The starting design is an antibody Fv, with a heavy chain (HC) and a light chain (LC), set against a virulence factor from Consotaella, possibly a single domain of it. Every structure and outcome here is a computed prediction, not an experimental measurement.

Target: MPTVEIEVLFWRDIPAAVTVRTPDRSTRLEMPIRFAEAIDAVSSRFTADSVSQAWRFATAQIETEDPQDAAENAVRQLDKSYGPARLNALIANDGNAV

Starting design: VH: QVQLVQSGAEVKKPGASVKVSCKASGYTFTKKIIHWVRQAPGQGLEYMGWINPENGKTNYAQKFQGRVTMTRDTSISTVYMEVRRLRSDDTAVYYCATRGYSSAVWGQGTLVTVSS VL: DIVMTQSPSSLSASVGDRVTITCRASQNINFLLHWYQHEPGKAPKLLIYATSGLRGGVTSRFSGSGSGTDFTLTISTLQPEDFATYYCLQVKRFPSTFGGGTKVDIK

Here is the predicted structure of the unmutated complex.
């Protein structure tokens, strides 16, 4: 069973994209637009340097025969986990979890 | 809904100054940095700098340091960009813009013509 | 300042062609590059944010790729409304800097 790396890109604590990597390829999916909109709501007040320093990754390993499906499922799970109330709390706290 | 509306075209002589206004609406004025970009005829887009309307702080690209001043008036949700000691190569369309991670809103542009 | 070298500076193409425009940064900008479309007489229009994010309302004929220093904008099937000048913009470090532009003209 192939092991692949799931990488979630965050701006501060707001997820932006998911990448699934195998040894020979990678698949990147953007989160739904409301996540980019949440990042916009906060980041537009900061300088380019400050904004660029706030990107981070979180990684995990999974076993899958279908990296594309794994990326899509990760996006769906994140979308479900970050509902409107959670995103609004992040926006109110400069993109940071409370 | 977010909208930036700029002042009208201007014709100036070399050595004069020009002050372009950019009025914001559709959002809380102090929540977004305003960027300025220009385009001289036949040339590409050139980034000039930004102003933070919340506190009035500015940052200018090195080429414009010393000749450009950006100010704001929060009571009327307006930023101003002034270029002093105008030269013929300052002839350009000047744009104000807001910019986010995935979004950008631009003013309609202001043509400044510098001719003797 | 980070220099953005965009190529080609101009090209002529026919409706239906695949068009590829490249942008190279003088230092690593990670993925912090945007693509703009600019038509004469209009304000610039954001097409692609953060290398590959498609702006809402932008047709899927446009796609972006790359990372680090080398970036590509692709128009899969050129349409009459796509004849414009395209600019990359890096937003990693102040001052933000545009590429020199690529004018796409009708053949």
């Amino acid at each position: 069973m192939p092991t692949v790396e799931i990488e979630v890109l965050f701006w501060r604590d707001i997820p932006a994209a998911v990448t699934v990597r195998t040894p020979d390829r990678s698949t990147r999916l953007e989160m739904p637009i409301r996540f980019a909109e949440a990042i916009d709501a906060v980041s537009s007040r900061f300088t380019a340097d400050s904004v660029s320093q706030a990107w981070r990754f979180a990684t995990a390993q999974i076993e899958t025969e279908d990296p594309q499906d794994a990326a899509e499922n990760a996006v769906r799970q994140l979308d479900k986990s970050y509902g409107p109330a959670r995103l609004n709390a992040l926006i109110a706290n400069d993109g940071n979890a409370v | 809904q977010v909208q930036l509306v700029q002042s009208g075209a201007e014709v100036k002589k070399p050595g004069a100054s020009v002050k372009v206004s950019c009025k914001a609406s559709g959002y809380t004025f102090t929540k977004k940095i305003i960027h300025w970009v220009r385009q001289a005829p036949g040339q590409g887009l050139e980034y000039m700098g930004w102003i933070n309307p919340e506190n009035g702080k500015t940052n200018y690209a090195q080429k414009f340091q010393g000749r450009v001043t950006m100010t704001r008036d929060t009571s009327i949700s307006t930023v101003y960009m002034e270029v002093r000691r105008l030269r013929s190569d300052d002839t350009a369309v000047y744009y104000c813009a807001t910019r986010g991670y995935s979004s950008a809103v631009w003013g309609q542009g202001t043509l400044v013509t510098v001719s003797s | 300042d980070i220099v953005m070298t965009q190529s080609p500076s101009s090209l002529s193409a026919s409706v239906g062609d695949r068009v590829t425009i490249t942008c190279r940064a003088s230092q690593n900008i990670n993925f912090l590059l945007h693509w703009y479309q600019h038509e004469p007489g209009k304000a610039p229009k954001l097409l692609i944010y953060a290398t590959s994010g498609l702006r809402g309302g932008v047709t899927s004929r446009f796609s972006g790729s790359g990372s680090g220093t080398d970036f590509t904008l692709t128009i899969s099937t050129l349409q009459p409304e796509d004849f414009a000048t395209y600019y990359c913009l890096q937003v990693k470090r102040f001052p933000s800097t545009f590429g020199g532009g690529t004018k796409v003209d009708i053949k």

Numbering is sequential along each chain, and binder residues are marked HC or LC. The HC sits along the target's helix from Ala36 to Arg45 and the loop at Phe46 and Thr47. The LC covers target Ser52, Trp55 and Leu9. Each mutant is made from, and compared with, the best design so far, called the parent.

## Mutant 1

HC Glu54 forms a salt bridge with target Arg45. What does HC Glu54→Asn do?

Result: Predicted binding is about the same, and the parent stays. The asparagine makes no steady contact, which suggests the bridge contributes little.

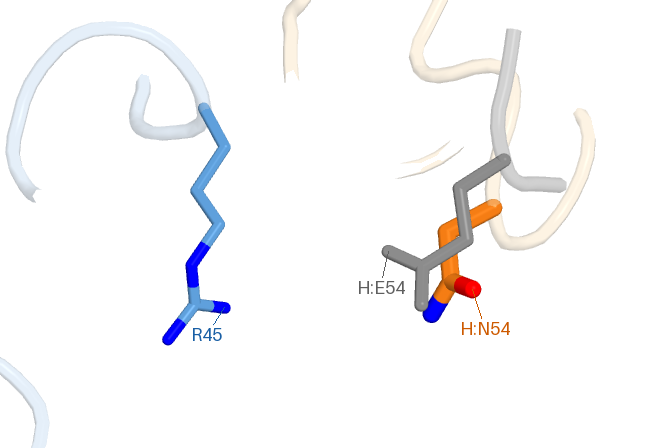
HC Glu54→Asn near target Arg45, with the old side chain gray, the new one orange and target residues blue. The close-ups each come from a single predicted structure, whose polar contacts are dashed; some don't hold up in repeat predictions, and the text doesn't count them.

## Mutant 2

HC Ile33 packs on target Arg45 and Phe46 and hydrogen-bonds to Ser44, backbone to backbone. HC Tyr101 lies against target Ala36, Ile39 and Trp55, and both it and HC Ser103 bond to target Asp40. What follows from HC Ile33→Glu/Tyr101→Ser/Ser103→Asn?

Result: The mutant is predicted to bind far worse and is dropped. No reliable pose emerges, plausibly because two hydrophobic contacts are lost together.

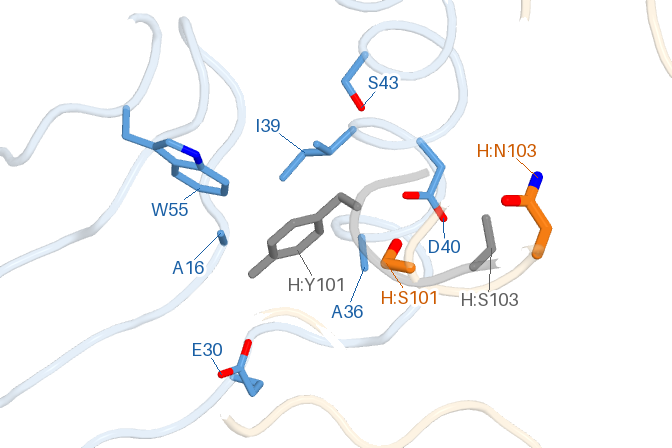
HC Tyr101→Ser/Ser103→Asn laid onto the parent's pose, near target Ala36, Ile39, Asp40 and Trp55.

## Mutant 3

LC Leu32 rests on target Ser52 and Trp55, while LC Gly53 grazes target Glu30. How does HC Ile33→Thr/LC Leu32→Phe/LC Gly53→Lys fare, with the Phe46 contact also in play?

Result: Predicted binding is far worse, so the parent stands. The pose is uncertain. Threonine may offer too little nonpolar surface, or phenylalanine too much bulk.

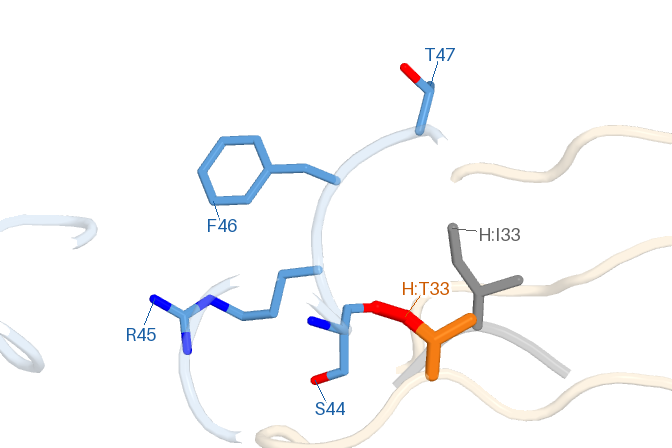
HC Ile33→Thr beside target Ser44, Arg45, Phe46 and Thr47.

## Mutant 4

HC Arg99 brushes target Ser44, and LC Phe31 packs on target Leu9 and Trp55, next to LC Leu32. What about HC Arg99→His/LC Phe31→Arg/LC Leu32→Trp?

Result: This one is also predicted to bind far worse and is set aside. It cannot be placed reliably. Added charge and bulk may spoil the nonpolar fit around target Trp55.

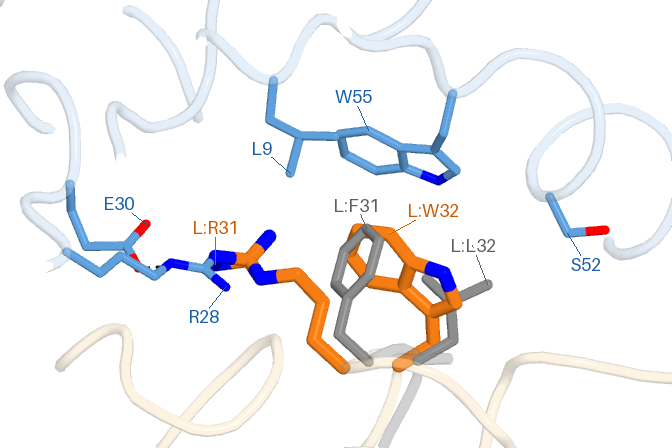
LC Phe31→Arg/Leu32→Trp near target Leu9, Ser52 and Trp55.

## Mutant 5

HC Ser102 bonds to target Asp40 through side chain and backbone. HC Arg99 and LC Val91 only skim target Ser44 and Ala48, respectively. What comes of HC Arg99→His/HC Ser102→Tyr/LC Val91→Trp?

Result: It is predicted to bind better and becomes the parent. The tyrosine keeps the backbone bond and covers target Ile33, Ala36, Glu37 and Asp40, the tryptophan packs on Ala48, and the histidine stays marginal. HC Ser103 gains a backbone bond to target Asp40, while the HC Glu54 salt bridge disappears. Broader packing may explain the gain.

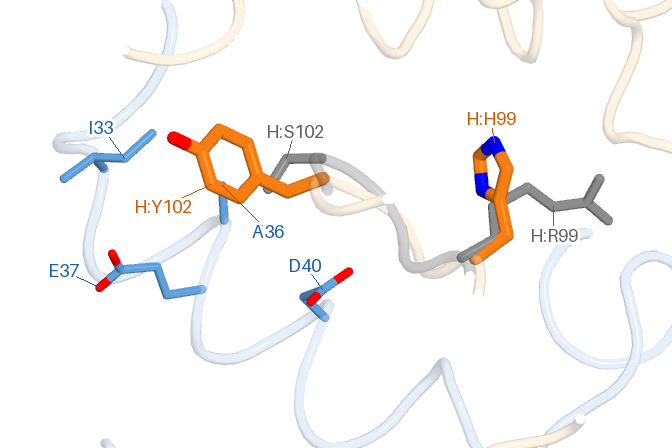
HC Ser102→Tyr/Arg99→His with target Ile33, Ala36, Glu37 and Asp40.

## Mutant 6

HC Ile33 now lies against target Arg45, Phe46 and Thr47, with its backbone bond to Ser44. Does its isomer, HC Ile33→Leu, behave differently?

Result: The leucine version is predicted to bind better and is carried forward. Its contacts are the same, so they do not explain why. Branching farther from the backbone may give a more comfortable fit.

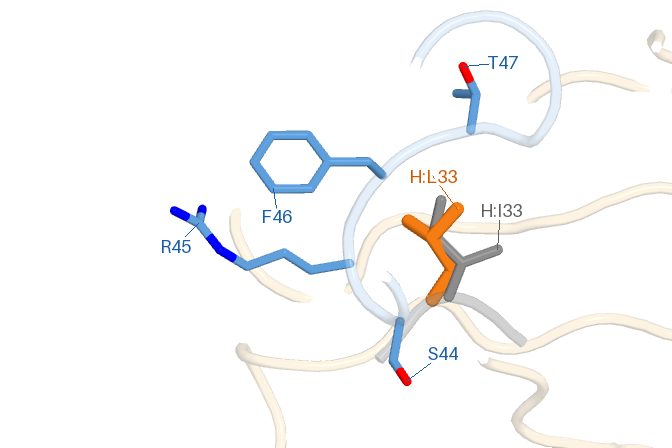
HC Ile33→Leu against target Ser44, Arg45, Phe46 and Thr47.

## Mutant 7

HC Leu33, HC Tyr102 and LC Trp91 make the packing contacts just described, and HC Gly100 lies close to target Asp40, Ser43 and Ser44. What is the effect of HC Leu33→Ser/HC Gly100→Ser/HC Tyr102→Ile/LC Trp91→Ala?

Result: Predicted binding is far worse, and the mutant is discarded. No dependable pose is found. Shrinking three side chains probably removes packing, and the glycine's site may lack room for serine.

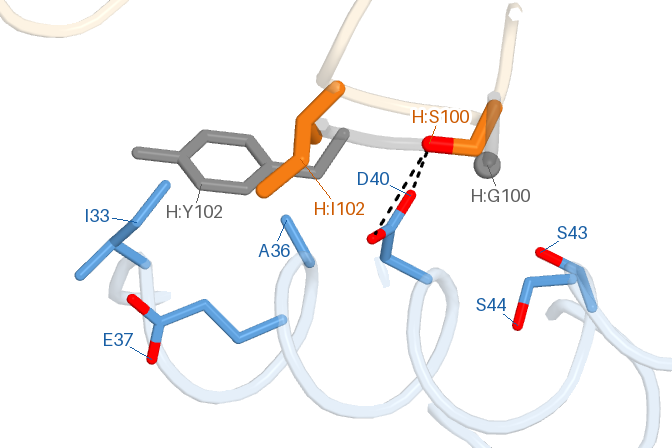
HC Tyr102→Ile/Gly100→Ser near target Ala36, Asp40, Ser43 and Ser44.

## Mutant 8

HC His99 hardly reaches target Ser44, HC Tyr102 covers the helix around target Ala36, and LC Asn30 has no steady partner. How does HC His99→Lys/HC Tyr102→Ser/LC Asn30→Arg compare?

Result: This mutant is predicted to bind better and takes over as parent. The serine regains its side-chain bond to target Asp40, the arginine bonds to the backbone of target Ser52, and the lysine remains marginal. HC Ser103 loses its backbone bond. The new polar contacts may outweigh the tyrosine's packing.

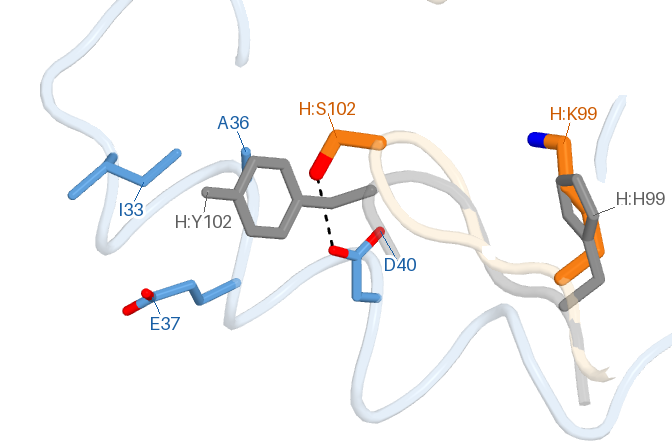
HC Tyr102→Ser/His99→Lys with target Ile33, Ala36, Glu37 and Asp40.

## Mutant 9

LC Lys92 packs on target Ser52 and bonds to it through the backbone. What does LC Lys92→His change?

Result: Predicted binding hardly moves, and the parent is kept. Histidine also hydrogen-bonds to Ser52, apparently an even trade.

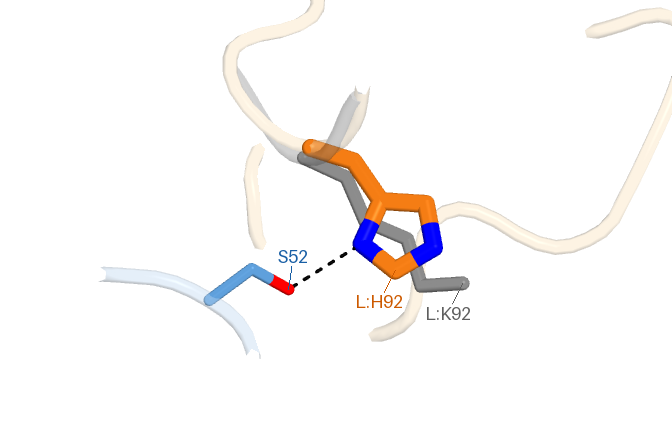
LC Lys92→His beside target Ser52.

## Mutant 10

HC Lys32 rests against target Ser44. What happens with HC Lys32→Leu?

Result: This single mutation is predicted to bind far worse and is not kept. Leucine still packs on Ser44, so the contacts leave the drop unexplained. Lysine's charge or hydrogen-bonding ability may matter near the acidic target Asp40.

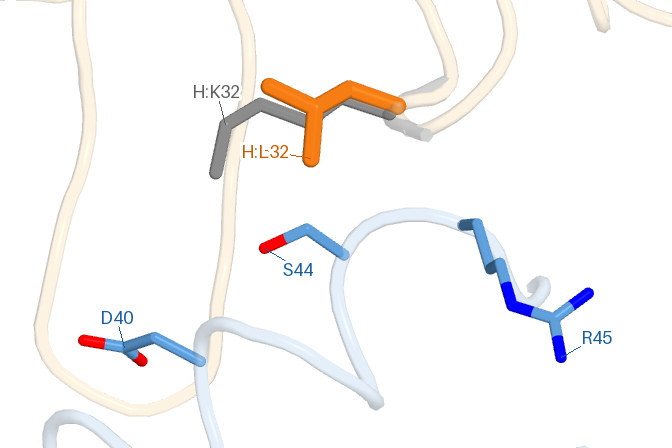
HC Lys32→Leu near target Asp40, Ser44 and Arg45.

## Mutant 11

HC Leu33 covers target Arg45 to Thr47, LC Arg30 bonds to the target's Ser52 backbone, and LC Leu32 packs on target Ser52 and Trp55. Where does HC Leu33→Val/LC Arg30→Tyr/LC Leu32→Pro lead?

Result: It is predicted to bind far worse, leaving the parent in place. Valine no longer reaches target Phe46 or Thr47, and neither tyrosine nor proline holds a steady contact. New bonds from LC Ala50 to target Arg28 and LC Ser52 to target Glu30 seem unable to compensate.

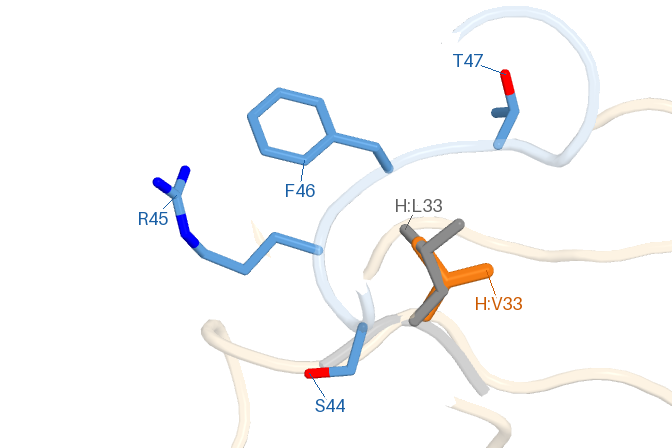
HC Leu33→Val beside target Ser44, Arg45, Phe46 and Thr47.

## Mutant 12

LC Phe94 makes a backbone bond to target Asp49. LC Tyr49, in the framework, and LC Ser96 lightly touch target Glu30 and Ala48, respectively. What does LC Tyr49→His/Phe94→Leu/Ser96→Gly bring?

Result: Predicted binding is far worse, and the parent remains. Leucine keeps the bond and packs on target Thr47 and Ala48, histidine still grazes Glu30, and glycine loses touch. HC Tyr101 also loses a backbone bond to target Ser43. Such modest changes explain little, though the old residues may support the loops' shape.

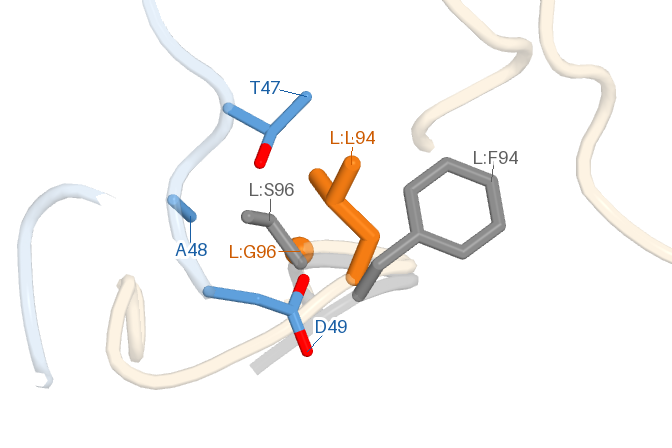
LC Phe94→Leu/Ser96→Gly near target Thr47, Ala48 and Asp49.

## Mutant 13

LC Gly53 has no steady contact, LC Lys92 bonds to target Ser52, and target Ala48 is covered by LC Trp91 and brushed by LC Ser96. How does LC Gly53→Asn/Trp91→Val/Lys92→His/Ser96→Glu turn out?

Result: It is predicted to bind better and is the new parent. Asparagine packs on target Glu30, histidine bonds to Ser52, and valine and glutamate only skim Ala48. LC Arg93 gains a salt bridge with target Asp49. The histidine made no clear difference alone, so the gain likely involves the other mutations.

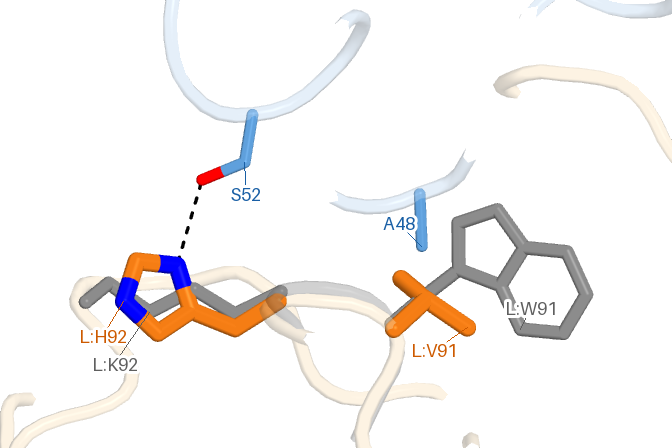
LC Lys92→His/Trp91→Val with target Ala48 and Ser52.

## Mutant 14

LC Arg93 now pairs with target Asp49. What is the effect of LC Arg93→His?

Result: Predicted binding is essentially unchanged, so arginine stays. Histidine hydrogen-bonds to Asp49, suggesting that a polar partner suffices without a full charge.

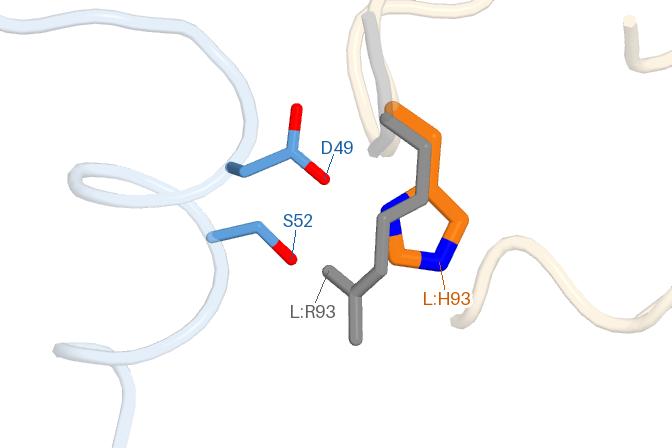
LC Arg93→His near target Asp49 and Ser52.

## Mutant 15

HC Leu33 packs on target Arg45 and Phe46, HC Trp50 on target Thr47, and HC Ser103 bonds to target Asp40. How does HC Leu33→Asp/Trp50→Glu/Ser103→Thr fare?

Result: The mutant is predicted to bind far worse and is dropped. Its placement is unreliable. Carboxylates are costly to bury and probably replace nonpolar packing poorly, even near target Arg45.

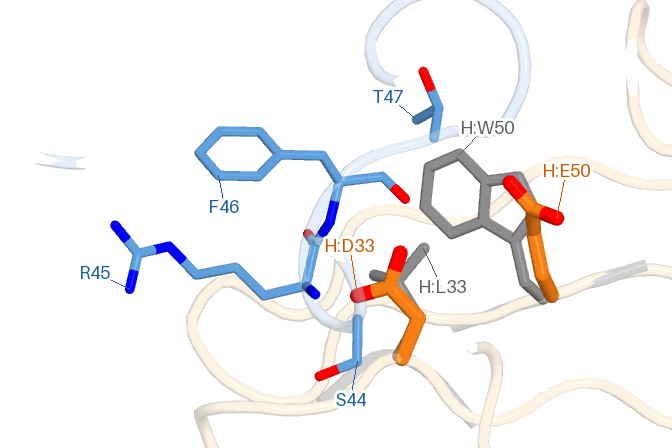
HC Leu33→Asp/Trp50→Glu laid onto the parent's pose, by target Arg45, Phe46 and Thr47.

## Mutant 16

HC Leu33, LC Leu32 and LC Asn53 pack around target Phe46, Trp55 and Glu30, respectively, and LC Phe94 bonds to target Asp49. What follows from HC Leu33→Tyr/LC Leu32→Phe/LC Asn53→Gln/LC Phe94→Met?

Result: Predicted binding is far worse, and the parent holds. The old contacts persist, with tyrosine adding target Thr47 and glutamine a bond to Glu30. Elsewhere, however, HC Lys32, LC Arg30 and LC Arg93 lose their polar links to target Ser44, Trp55 and Asp49, respectively. The larger side chains may nudge the partners apart.

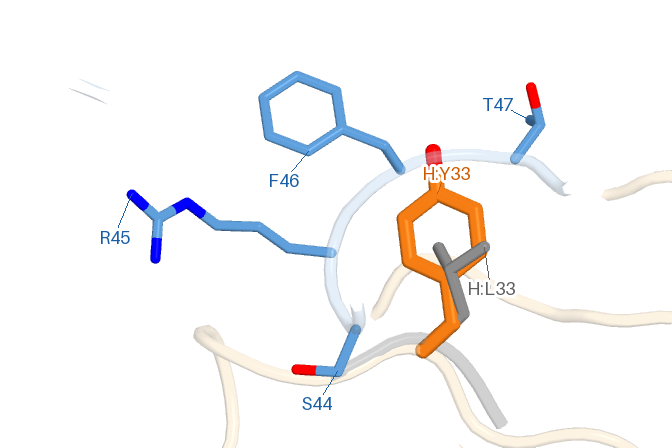
HC Leu33→Tyr against target Ser44, Arg45, Phe46 and Thr47.

## Mutant 17

HC Lys99 and HC Gly100 both skim target Ser44, and HC Ser102 bonds to target Asp40. What does HC Lys99→Leu/Gly100→Asp/Ser102→Lys do?

Result: It is predicted to bind far worse, in a different pose, and is not kept. Leucine grazes target Arg45, lysine bonds to target Asn93, and aspartate packs on target Phe46 near the like charge of target Asp94. The altered loop probably no longer fits against Asp40.

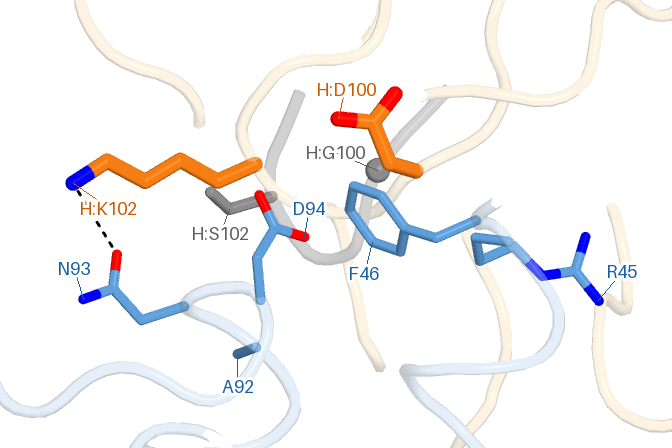
HC Ser102→Lys/Gly100→Asp, with the parent laid onto the new pose, near target Phe46, Asn93 and Asp94.

## What the target wants

The best design is mutant 13, predicted to bind far better than the start, with a confidently modelled interface. It carries HC Ile33→Leu/Arg99→Lys and LC Asn30→Arg/Gly53→Asn/Lys92→His/Ser96→Glu.

Final design: VH: QVQLVQSGAEVKKPGASVKVSCKASGYTFTKKLIHWVRQAPGQGLEYMGWINPENGKTNYAQKFQGRVTMTRDTSISTVYMEVRRLRSDDTAVYYCATKGYSSAVWGQGTLVTVSS VL: DIVMTQSPSSLSASVGDRVTITCRASQNIRFLLHWYQHEPGKAPKLLIYATSNLRGGVTSRFSGSGSGTDFTLTISTLQPEDFATYYCLQVHRFPETFGGGTKVDIK

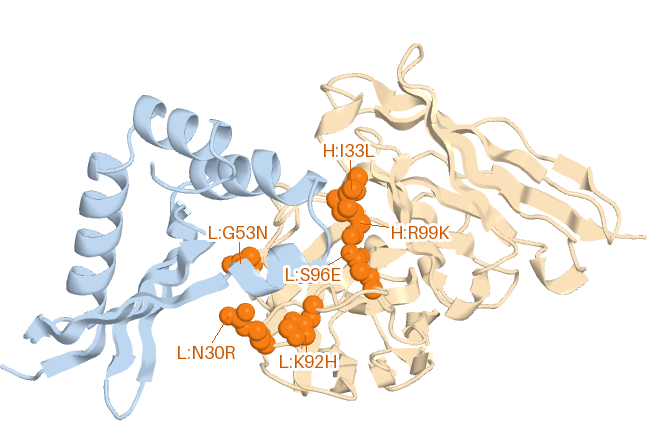
The final complex, with the target pale blue, the binder pale orange and side chains that differ from the start as orange spheres.

The predictions favor two nonpolar patches. HC Leu33 and HC Trp50 cover target Arg45 to Thr47, while HC Tyr101, LC Phe31 and LC Leu32 gather around target Trp55. Hydrogen bonds border them: HC Ser102 and HC Ser103 meet target Asp40, HC Lys32 meets target Ser44, and LC Arg30 reaches the target's backbone at Ser52 and Trp55. LC positions 92 and 93 accept either a basic residue or histidine, and the HC Glu54 salt bridge appears dispensable.

Single mutations support leucine at HC position 33 and lysine over leucine at HC position 32. Evidence from combined mutations is less certain, but argues against charging or shrinking the nonpolar residues, enlarging either leucine, or putting a side chain at HC Gly100.